# Mutations in a minibinder designed against rubrerythrin

The target was rubrerythrin from Bacillota, possibly a single domain of the protein.

Target sequence: MTQEEYAAILKLAIANEADAYEFYKGVSERAADTVIQKMFSQLAAEEQGHQKLLAGFLAGNCTSLHFHESADYKISETVDKPKLSLSMKPADAIALAMKNEEEAMNMYADFANASADPGQKKIFQELSAMEKNHKTKLEEYYVNIAYAEVW

Starting minibinder: DEEEDEDDDDESEEELEEILRRLLELLEMYRRAIERAGGSGRWIAAFYRYLYRRALLKLILVRIRRRERQ

Predicted starting complex, target first:
Amino acid sequence: MTQEEYAAILKLAIANEADAYEFYKGVSERAADTVIQKMFSQLAAEEQGHQKLLAGFLAGNCTSLHFHESADYKISETVDKPKLSLSMKPADAIALAMKNEEEAMNMYADFANASADPGQKKIFQELSAMEKNHKTKLEEYYVNIAYAEVW
Amino acid sequence: DEEEDEDDDDESEEELEEILRRLLELLEMYRRAIERAGGSGRWIAAFYRYLYRRALLKLILVRIRRRERQ
Repeated sequence: MTQEEYAAILKLAIANEADAYEFYKGVSERAADTVIQKMFSQLAAEEQGHQKLLAGFLAGNCTSLHFHESADYKISETVDKPKLSLSMKPADAIALAMKNEEEAMNMYADFANASADPGQKKIFQELSAMEKNHKTKLEEYYVNIAYAEVW
Repeated sequence: DEEEDEDDDDESEEELEEILRRLLELLEMYRRAIERAGGSGRWIAAFYRYLYRRALLKLILVRIRRRERQ
């Protein structure tokens, strides 16, 4: 992977954290359920923090990234990705979000595997872990809501 | 000059071509969705910008994978 490619990928990742923030914030503001509002508001705040962290790293203001890796429940892999709809049920909105985090987690893992430089590989592994943390959090919420709907 | 058995390489390249075709279709779909959302301050536009940009990232990944095979 060239340095130009690596820098371009990081810039796109930073822009995506900004758009993830806007999306999660919008979902939170439109949710009727206060548990769902709080969940997406917390995710939005985390995405904003991630944007700042990655921007600082790209600018050279910090020399490393580290995200503690969560357990992976592998629940999102068993669920079909719903389409975005203004009438989405809470379970569908969470399923959409966790599928998007799963796809991002896998994409950054693929970038890590395609990286020959150990430093670049490590950064992509950290980005994958960052997305995995959100995937796992959303999987926990999904299980709780799916059980409530069955009951 | 003589034909060699490249069936495995052809199948792998065919898979990459299918992935590229799907990504180009997704990019156009997301671009149209961004335009329909009208944009500034809309969380729907941010959702489709996020997906558009992720499709661009996947195109970069496909390019890297093709280069690694050569």

All structures were models, and the effect of each mutation on binding was computed rather than measured.

## Round 1: R49K, L57V, R67Y

With R49K, L57V and R67Y, the binder ranked far worse than its parent, the starting design. In the parent, binder Arg49 and Arg67 formed salt bridges with target Asp19 and Glu5, respectively, while binder Leu57 lay against target Ile9, Leu12, Met107 and Phe111. The variant could not be placed reliably on the target, so its contacts were unknown. A shorter side chain at 57 and the loss of charge at 67 were both plausible costs.

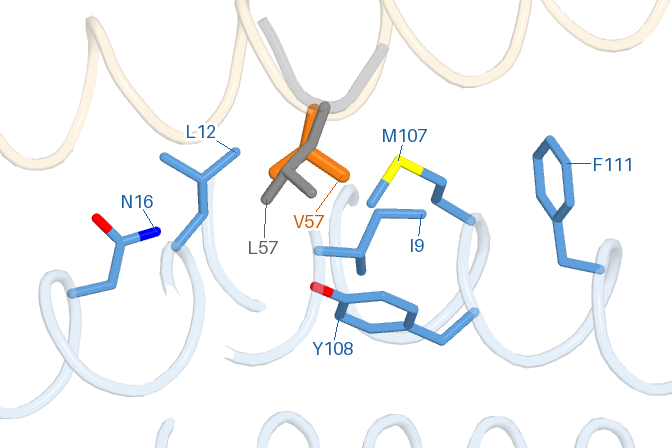
Binder mutation L57V near target Ile9, Leu12, Met107 and Phe111, with the old side chain gray, the new one orange and target residues blue. These views use one predicted model apiece and draw its polar contacts as dashes; a bond that most other predictions lack is treated as absent in the text.

## Round 2: F47L, R49K, Y50W

Predicted affinity was lower after F47L, R49K and Y50W. Binder Leu47 kept target Phe23 and reached Ala93, but lost Leu84 and Leu96. Lys49 only grazed target Asp19, without the salt bridge. The larger Trp50 spread beyond target Asn16 and Ala20 to Asp19, Phe23, Tyr24, Ala97 and Glu101. That broader contact apparently did not offset the losses, which included binder Trp43 and Ile44 leaving target Leu84.

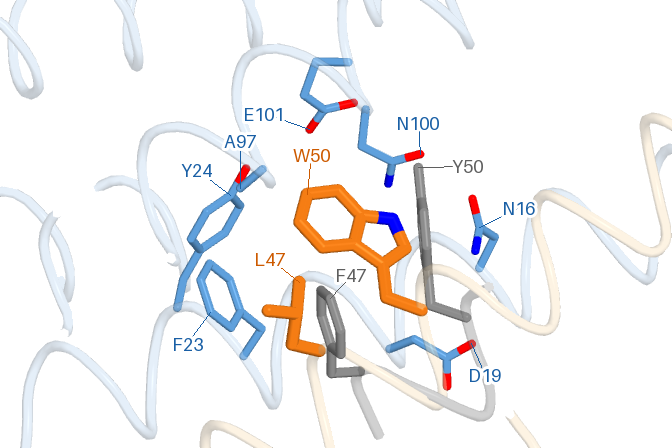
Binder mutations Y50W and F47L with target Asn16, Asp19, Phe23 and Tyr24.

## Round 3: R36I, R42K

R36I and R42K left the ranking about the same, and the parent was retained. Neither binder arginine had made a steady target contact. Ile36, in a loop, made none either, and Lys42 merely brushed target Glu22, consistent with both positions being peripheral.

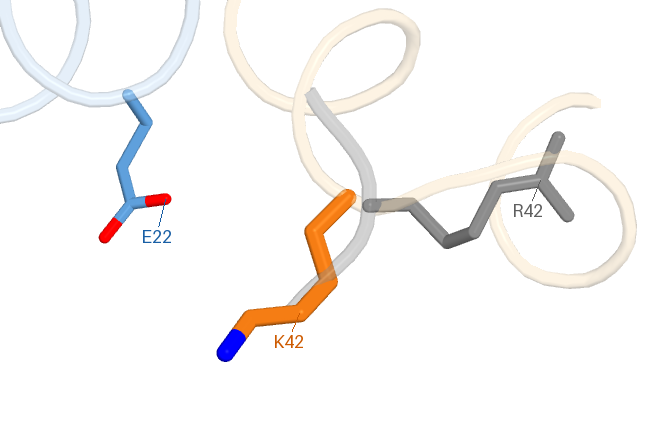
Binder mutation R42K beside target Glu22.

## Round 4: F47N, R54Y

The F47N and R54Y variant was expected to be a weaker binder. Binder Asn47 hydrogen-bonded to target Asn100 and stayed near Phe23 and Leu84, but no longer reached Leu96. Binder Arg54 had hydrogen-bonded to target Asn100 and formed a salt bridge with Glu103. Tyr54 lost both interactions, although it bonded to the Glu103 backbone and still touched Met107. Reduced hydrophobic cover and the missing ion pair could each have contributed.

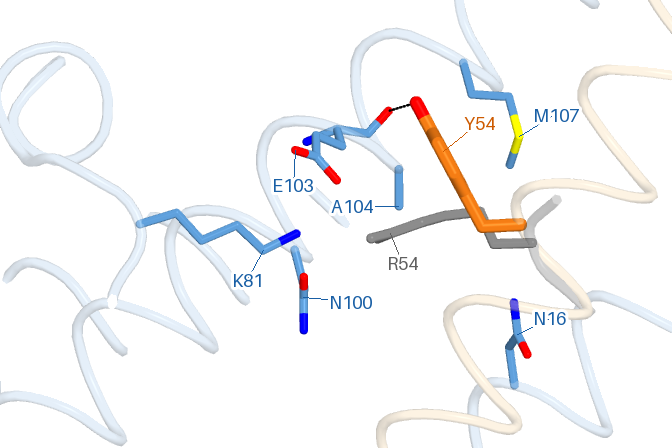
Binder mutation R54Y among target Asn100, Glu103 and Met107.

## Round 5: Y48F, R49I, R53E

Y48F, R49I and R53E together lowered predicted affinity sharply. Binder Phe48 touched target Leu84 as the tyrosine had. The other mutations removed the salt bridges from binder Arg49 and Arg53 to target Asp19, and Glu53 brought a negative charge close to that aspartate. Binder Arg31 gained a salt bridge to it, but replacing attraction with repulsion probably outweighed this.

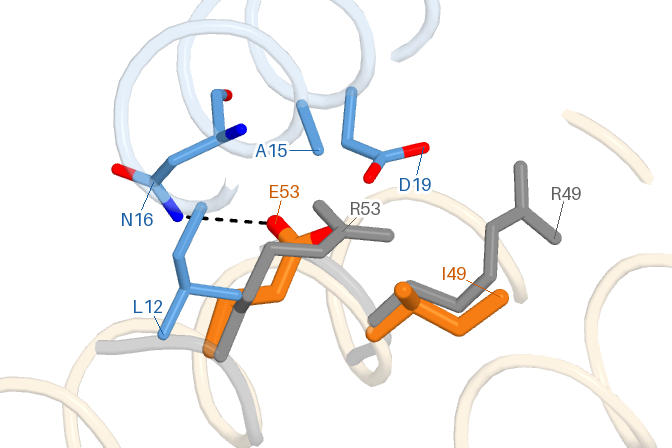
Binder mutations R53E and R49I with target Leu12, Ala15, Asn16 and Asp19.

## Round 6: W43M, F47Y, K58Q

The design carrying W43M, F47Y and K58Q ranked better and became the parent. Binder Met43 kept the tryptophan's contacts with target Phe23, Gly26, Val27 and Arg30, but gave up Leu84 and Leu86. Tyr47 preserved the aromatic contact with target Phe23, Leu84 and Leu96, while Gln58 touched target Met107 more lightly than the lysine had. A flexible methionine may have fitted the surface more easily, but the contacts did not explain the gain, and no mutation could be credited alone.

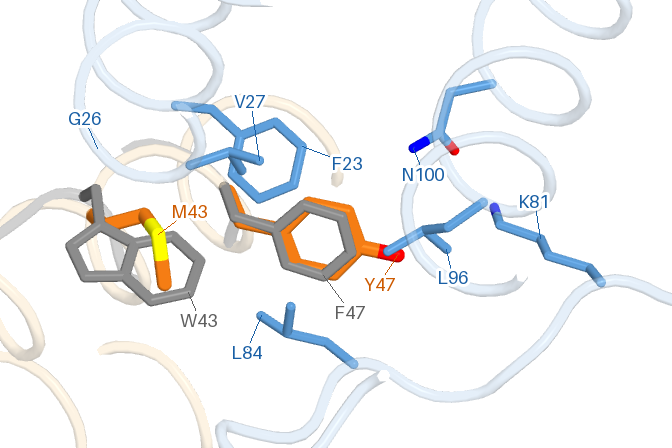
Binder mutations W43M and F47Y with target Phe23, Gly26, Val27, Leu84 and Leu96.

## Round 7: R36V, A46N, R53N

R36V, A46N and R53N ranked worse than the new parent. Binder Val36 lost a faint contact with target Leu86, and Asn46 kept target Glu22 but not Asp19. Asn53 exchanged the arginine's salt bridge to target Asp19 for a hydrogen bond and no longer reached Leu12 or Ala15. Binder Arg54, although unchanged, lost its salt bridge to target Glu103, so the cost may have been partly indirect.

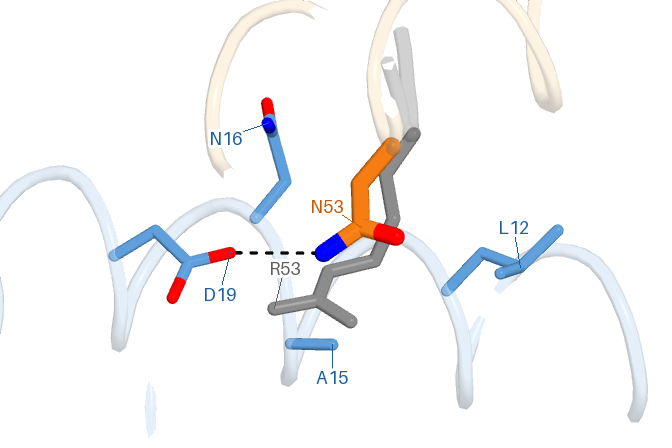
Binder mutation R53N with target Leu12, Ala15, Asn16 and Asp19.

## Round 8: Y47M, R65H, E68W

Y47M, R65H and E68W gave a weaker predicted binder. Binder Met47 retained target Phe23 and Leu84 but missed Leu96, as leucine and asparagine had at this position. His65 lost the arginine's salt bridge to target Asp110 and only skimmed Ala114. Trp68 added contact with target Asn113 and Ala114, seemingly too little to compensate.

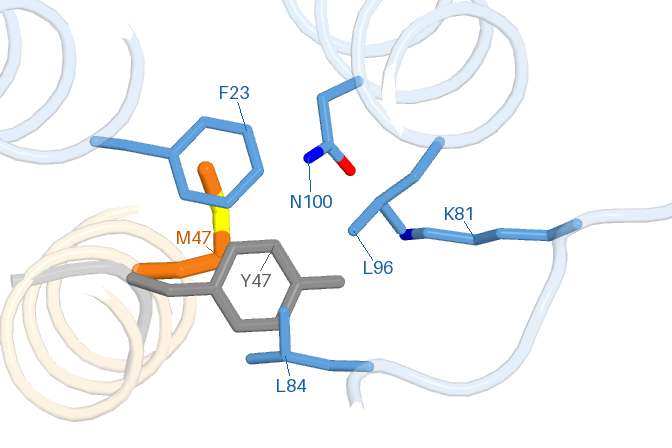
Binder mutation Y47M with target Phe23, Leu84 and Leu96.

## Round 9: R54K, L57R

Predicted affinity was essentially unchanged by R54K and L57R, which were not carried forward. Binder Lys54 preserved the salt bridge to target Glu103 and the hydrogen bond to Asn100. Arg57 kept the leucine's hydrophobic partners and added hydrogen bonds to target Asn16 and Tyr108. The site thus appeared to accept a charged residue with a long aliphatic stem.

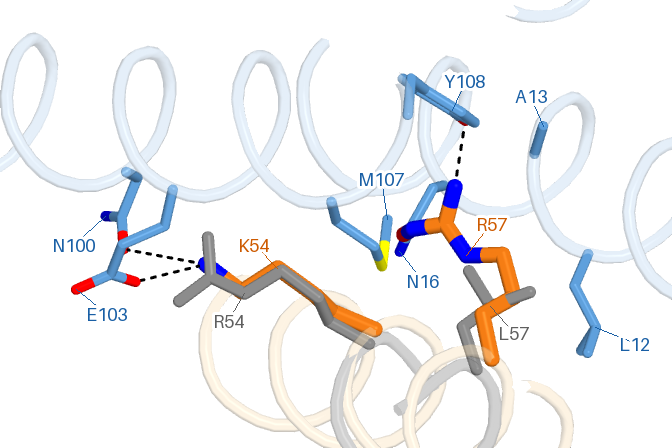
Binder mutations L57R and R54K with target Asn16, Asn100, Glu103, Met107 and Tyr108.

## Round 10: A46V, Q58E, I64T

A large drop in predicted affinity followed A46V, Q58E and I64T. Binder Val46 touched target Asp19 and Glu22 as the alanine had, Glu58 rested on target Met107, and Thr64 loosened the contact with target Met1. These modest differences did not account for the size of the drop. Crowding by the branched valine, or an added negative charge facing an acidic helix, remained possible causes.

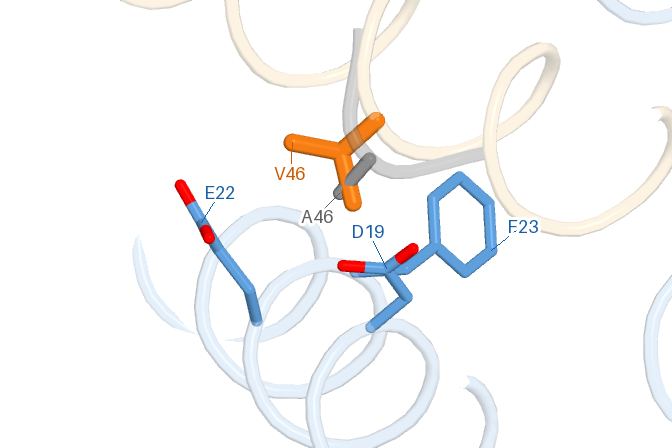
Binder mutation A46V with target Asp19, Glu22 and Phe23.

## Round 11: R53N, L57K

R53N with L57K was expected to bind more strongly, and this variant became the parent. Binder Lys57 maintained contact with target Ile9, Leu12, Met107 and Phe111 while adding hydrogen bonds to Asn16 and Tyr108. Asn53 touched only target Leu12, relinquishing Asn16 and Asp19, and binder Tyr50 gained contact with Asp19.

R53N had also been part of the weaker predicted design in round 7, so its effect probably depended on context. One interpretation was that shortening residue 53 left target Asn16 free for Lys57, whereas Arg57 in round 9 had Arg53 beside it. Neither mutation was tested alone.

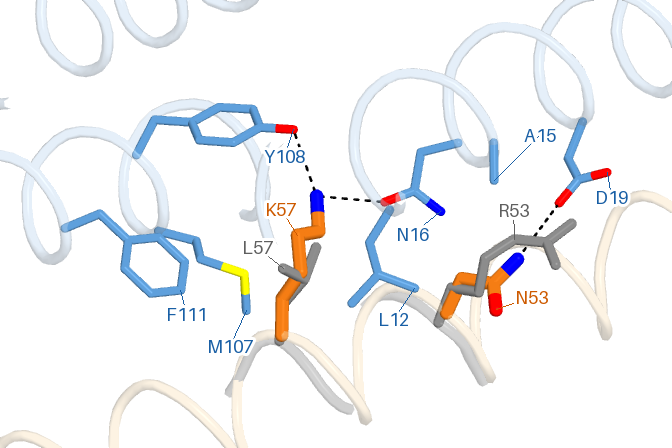
Binder mutations L57K and R53N with target Leu12, Asn16, Asp19, Tyr108 and Phe111.

## Round 12: S40D, R49H

The S40D and R49H variant ranked level with the parent, which was kept. Binder Asp40 stayed against target Leu86 and gained a salt bridge to Arg30. His49 replaced the salt bridge to target Asp19 with a hydrogen bond. The gain may have balanced the loss, or both changes may have mattered little.

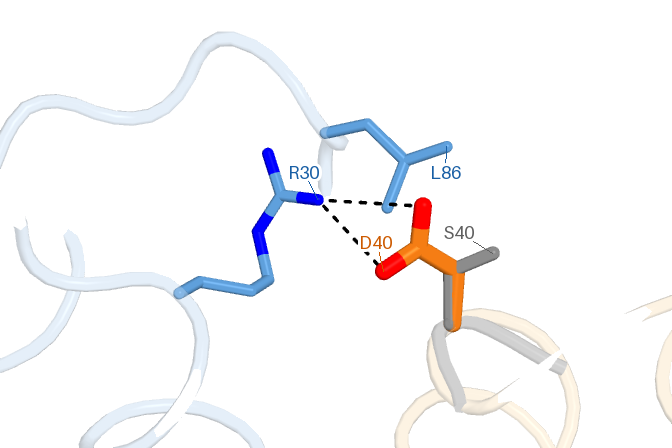
Binder mutation S40D with target Arg30 and Leu86.

## Round 13: M43I, R54Y, Q58F

M43I, R54Y and Q58F produced a much weaker predicted binder. Binder Ile43 and Phe58 touched the same target residues as their predecessors. As in round 4, Tyr54 bonded to the backbone of target Glu103 but lost the salt bridge and the hydrogen bond to Asn100. This recurring loss implicated position 54, although a poor fit at 43 or 58 could not be excluded.

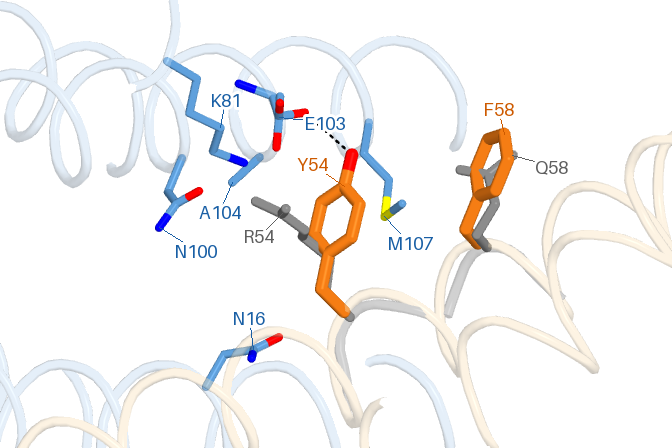
Binder mutations R54Y and Q58F with target Asn100, Glu103 and Met107.

## Round 14: R49Q, Y50W, L61Q

The combination of R49Q, Y50W and L61Q ranked far worse. Modelling gave no dependable binding arrangement, so only the parent's contacts could be interpreted. There, binder Arg49 paired with target Asp19, Tyr50 lay against Asn16, Asp19 and Asn100, and Leu61 covered Asp110 and Phe111. Removing a charge, enlarging a central ring and making a hydrophobic contact polar may have disturbed these sites together.

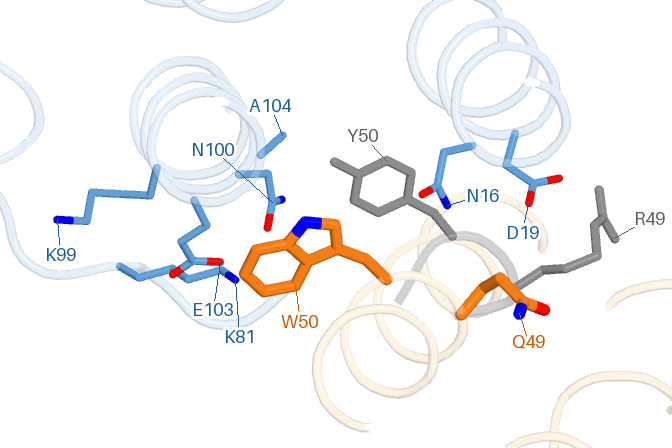
Binder mutations Y50W and R49Q near target Asn16, Asp19 and Asn100, with the variant overlaid on the parent's pose.

## Round 15: R42K, R54M

With R42K and R54M, predicted affinity was lower. Binder Lys42 again only brushed target Glu22. Met54 contacted target Asn16, Glu103, Ala104 and Met107, but made neither the salt bridge nor the hydrogen bond to Asn100, and binder Tyr50 lost target Asp19. Because R42K had appeared harmless in round 3, R54M was the likelier cause. Lysine's tolerance at 54 suggested that the positive charge mattered.

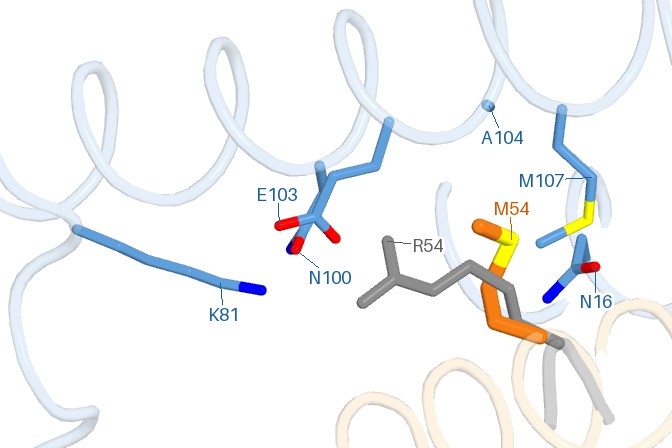
Binder mutation R54M with target Asn16, Asn100, Glu103, Ala104 and Met107.

## Round 16: A46H, Y50R, E68A

A46H, Y50R and E68A were expected to weaken binding greatly. The binder shifted on the target. Its His46 hydrogen-bonded to target Asp19 and Asn100, Arg50 kept only Asn100 of the tyrosine's partners, and Ala68 lost a marginal contact with target Ala114. Binder Met43 also left target Gly26 and Val27. Added bulk at 46 and removal of the ring at 50 may have pushed the helix out of position.

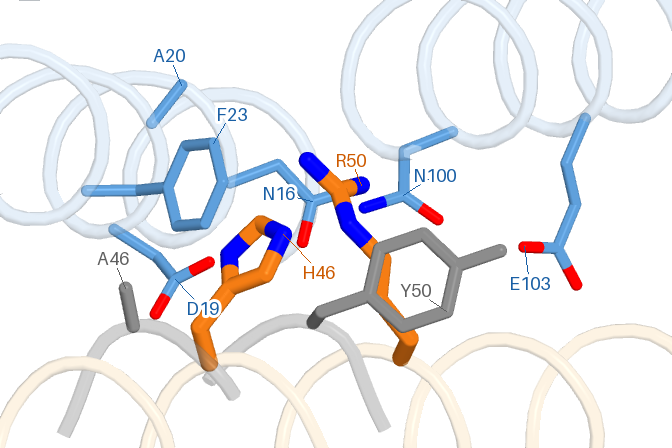
Binder mutations Y50R and A46H with target Asn16, Asp19, Phe23 and Asn100, the parent overlaid on the variant's pose.

## Round 17: R49F, E68K

R49F and E68K ranked far below the parent. The binder adopted a different pose, in which Phe49 lay against target Glu103, Ala104 and Met107 instead of Asp19. Lys68 had no steady contact, and the glutamate had made almost none. R49F was therefore the more likely cause, since a nonpolar ring cannot replace a polar partner for an aspartate.

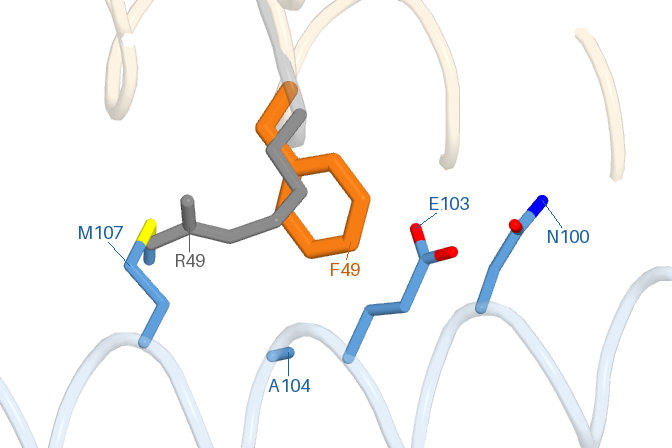
Binder mutation R49F with target Asn100, Glu103, Ala104 and Met107, the parent overlaid on the variant's pose.

## Final design and target preferences

The best design overall came from round 11. It carried W43M, F47Y, R53N, L57K and K58Q, ranked better than the starting design and had a confidently modelled interface.

Final minibinder: DEEEDEDDDDESEEELEEILRRLLELLEMYRRAIERAGGSGRMIAAYYRYLYNRALKQLILVRIRRRERQ

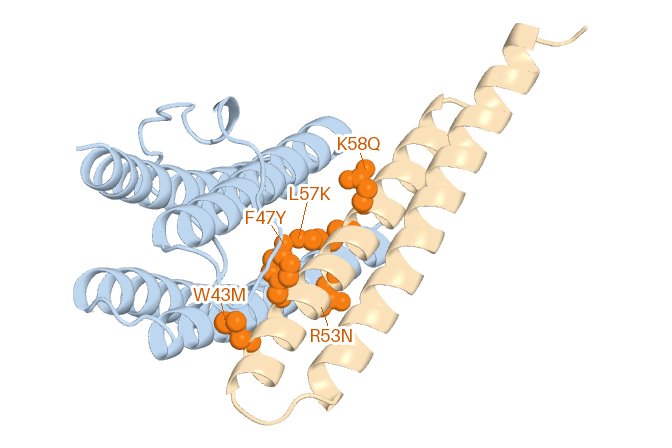
The final complex, with the target pale blue, the binder pale orange and side chains that differ from the start as orange spheres.

The predictions favored a binder helix with nonpolar contacts along its length and polar partners for the target's acidic residues. Met43, Ile44 and an aromatic residue at 47 covered the target patch around Phe23, Val27, Leu84 and Leu96, while Ile60, Leu61 and Ile64 covered the region around Met1, Ile9 and Phe111. Between them, the best designs kept a small Ala46 and Tyr50, and Lys57 alongside Asn53 combined hydrophobic contact with hydrogen bonds to target Asn16 and Tyr108.

Binder position 54 appeared to need arginine or lysine for target Glu103. At 49, arginine was favored for target Asp19, with histidine tolerated alongside S40D. Binder Arg65 and Arg67 paired with target Asp110 and Glu5.

Most mutations were tested in groups, so the cautions were inferences. The predictions disfavored uncharged residues at 54, nonpolar residues at 49, an acid at 53, larger residues at 46, non-aromatic residues at 47 and replacement of Tyr50.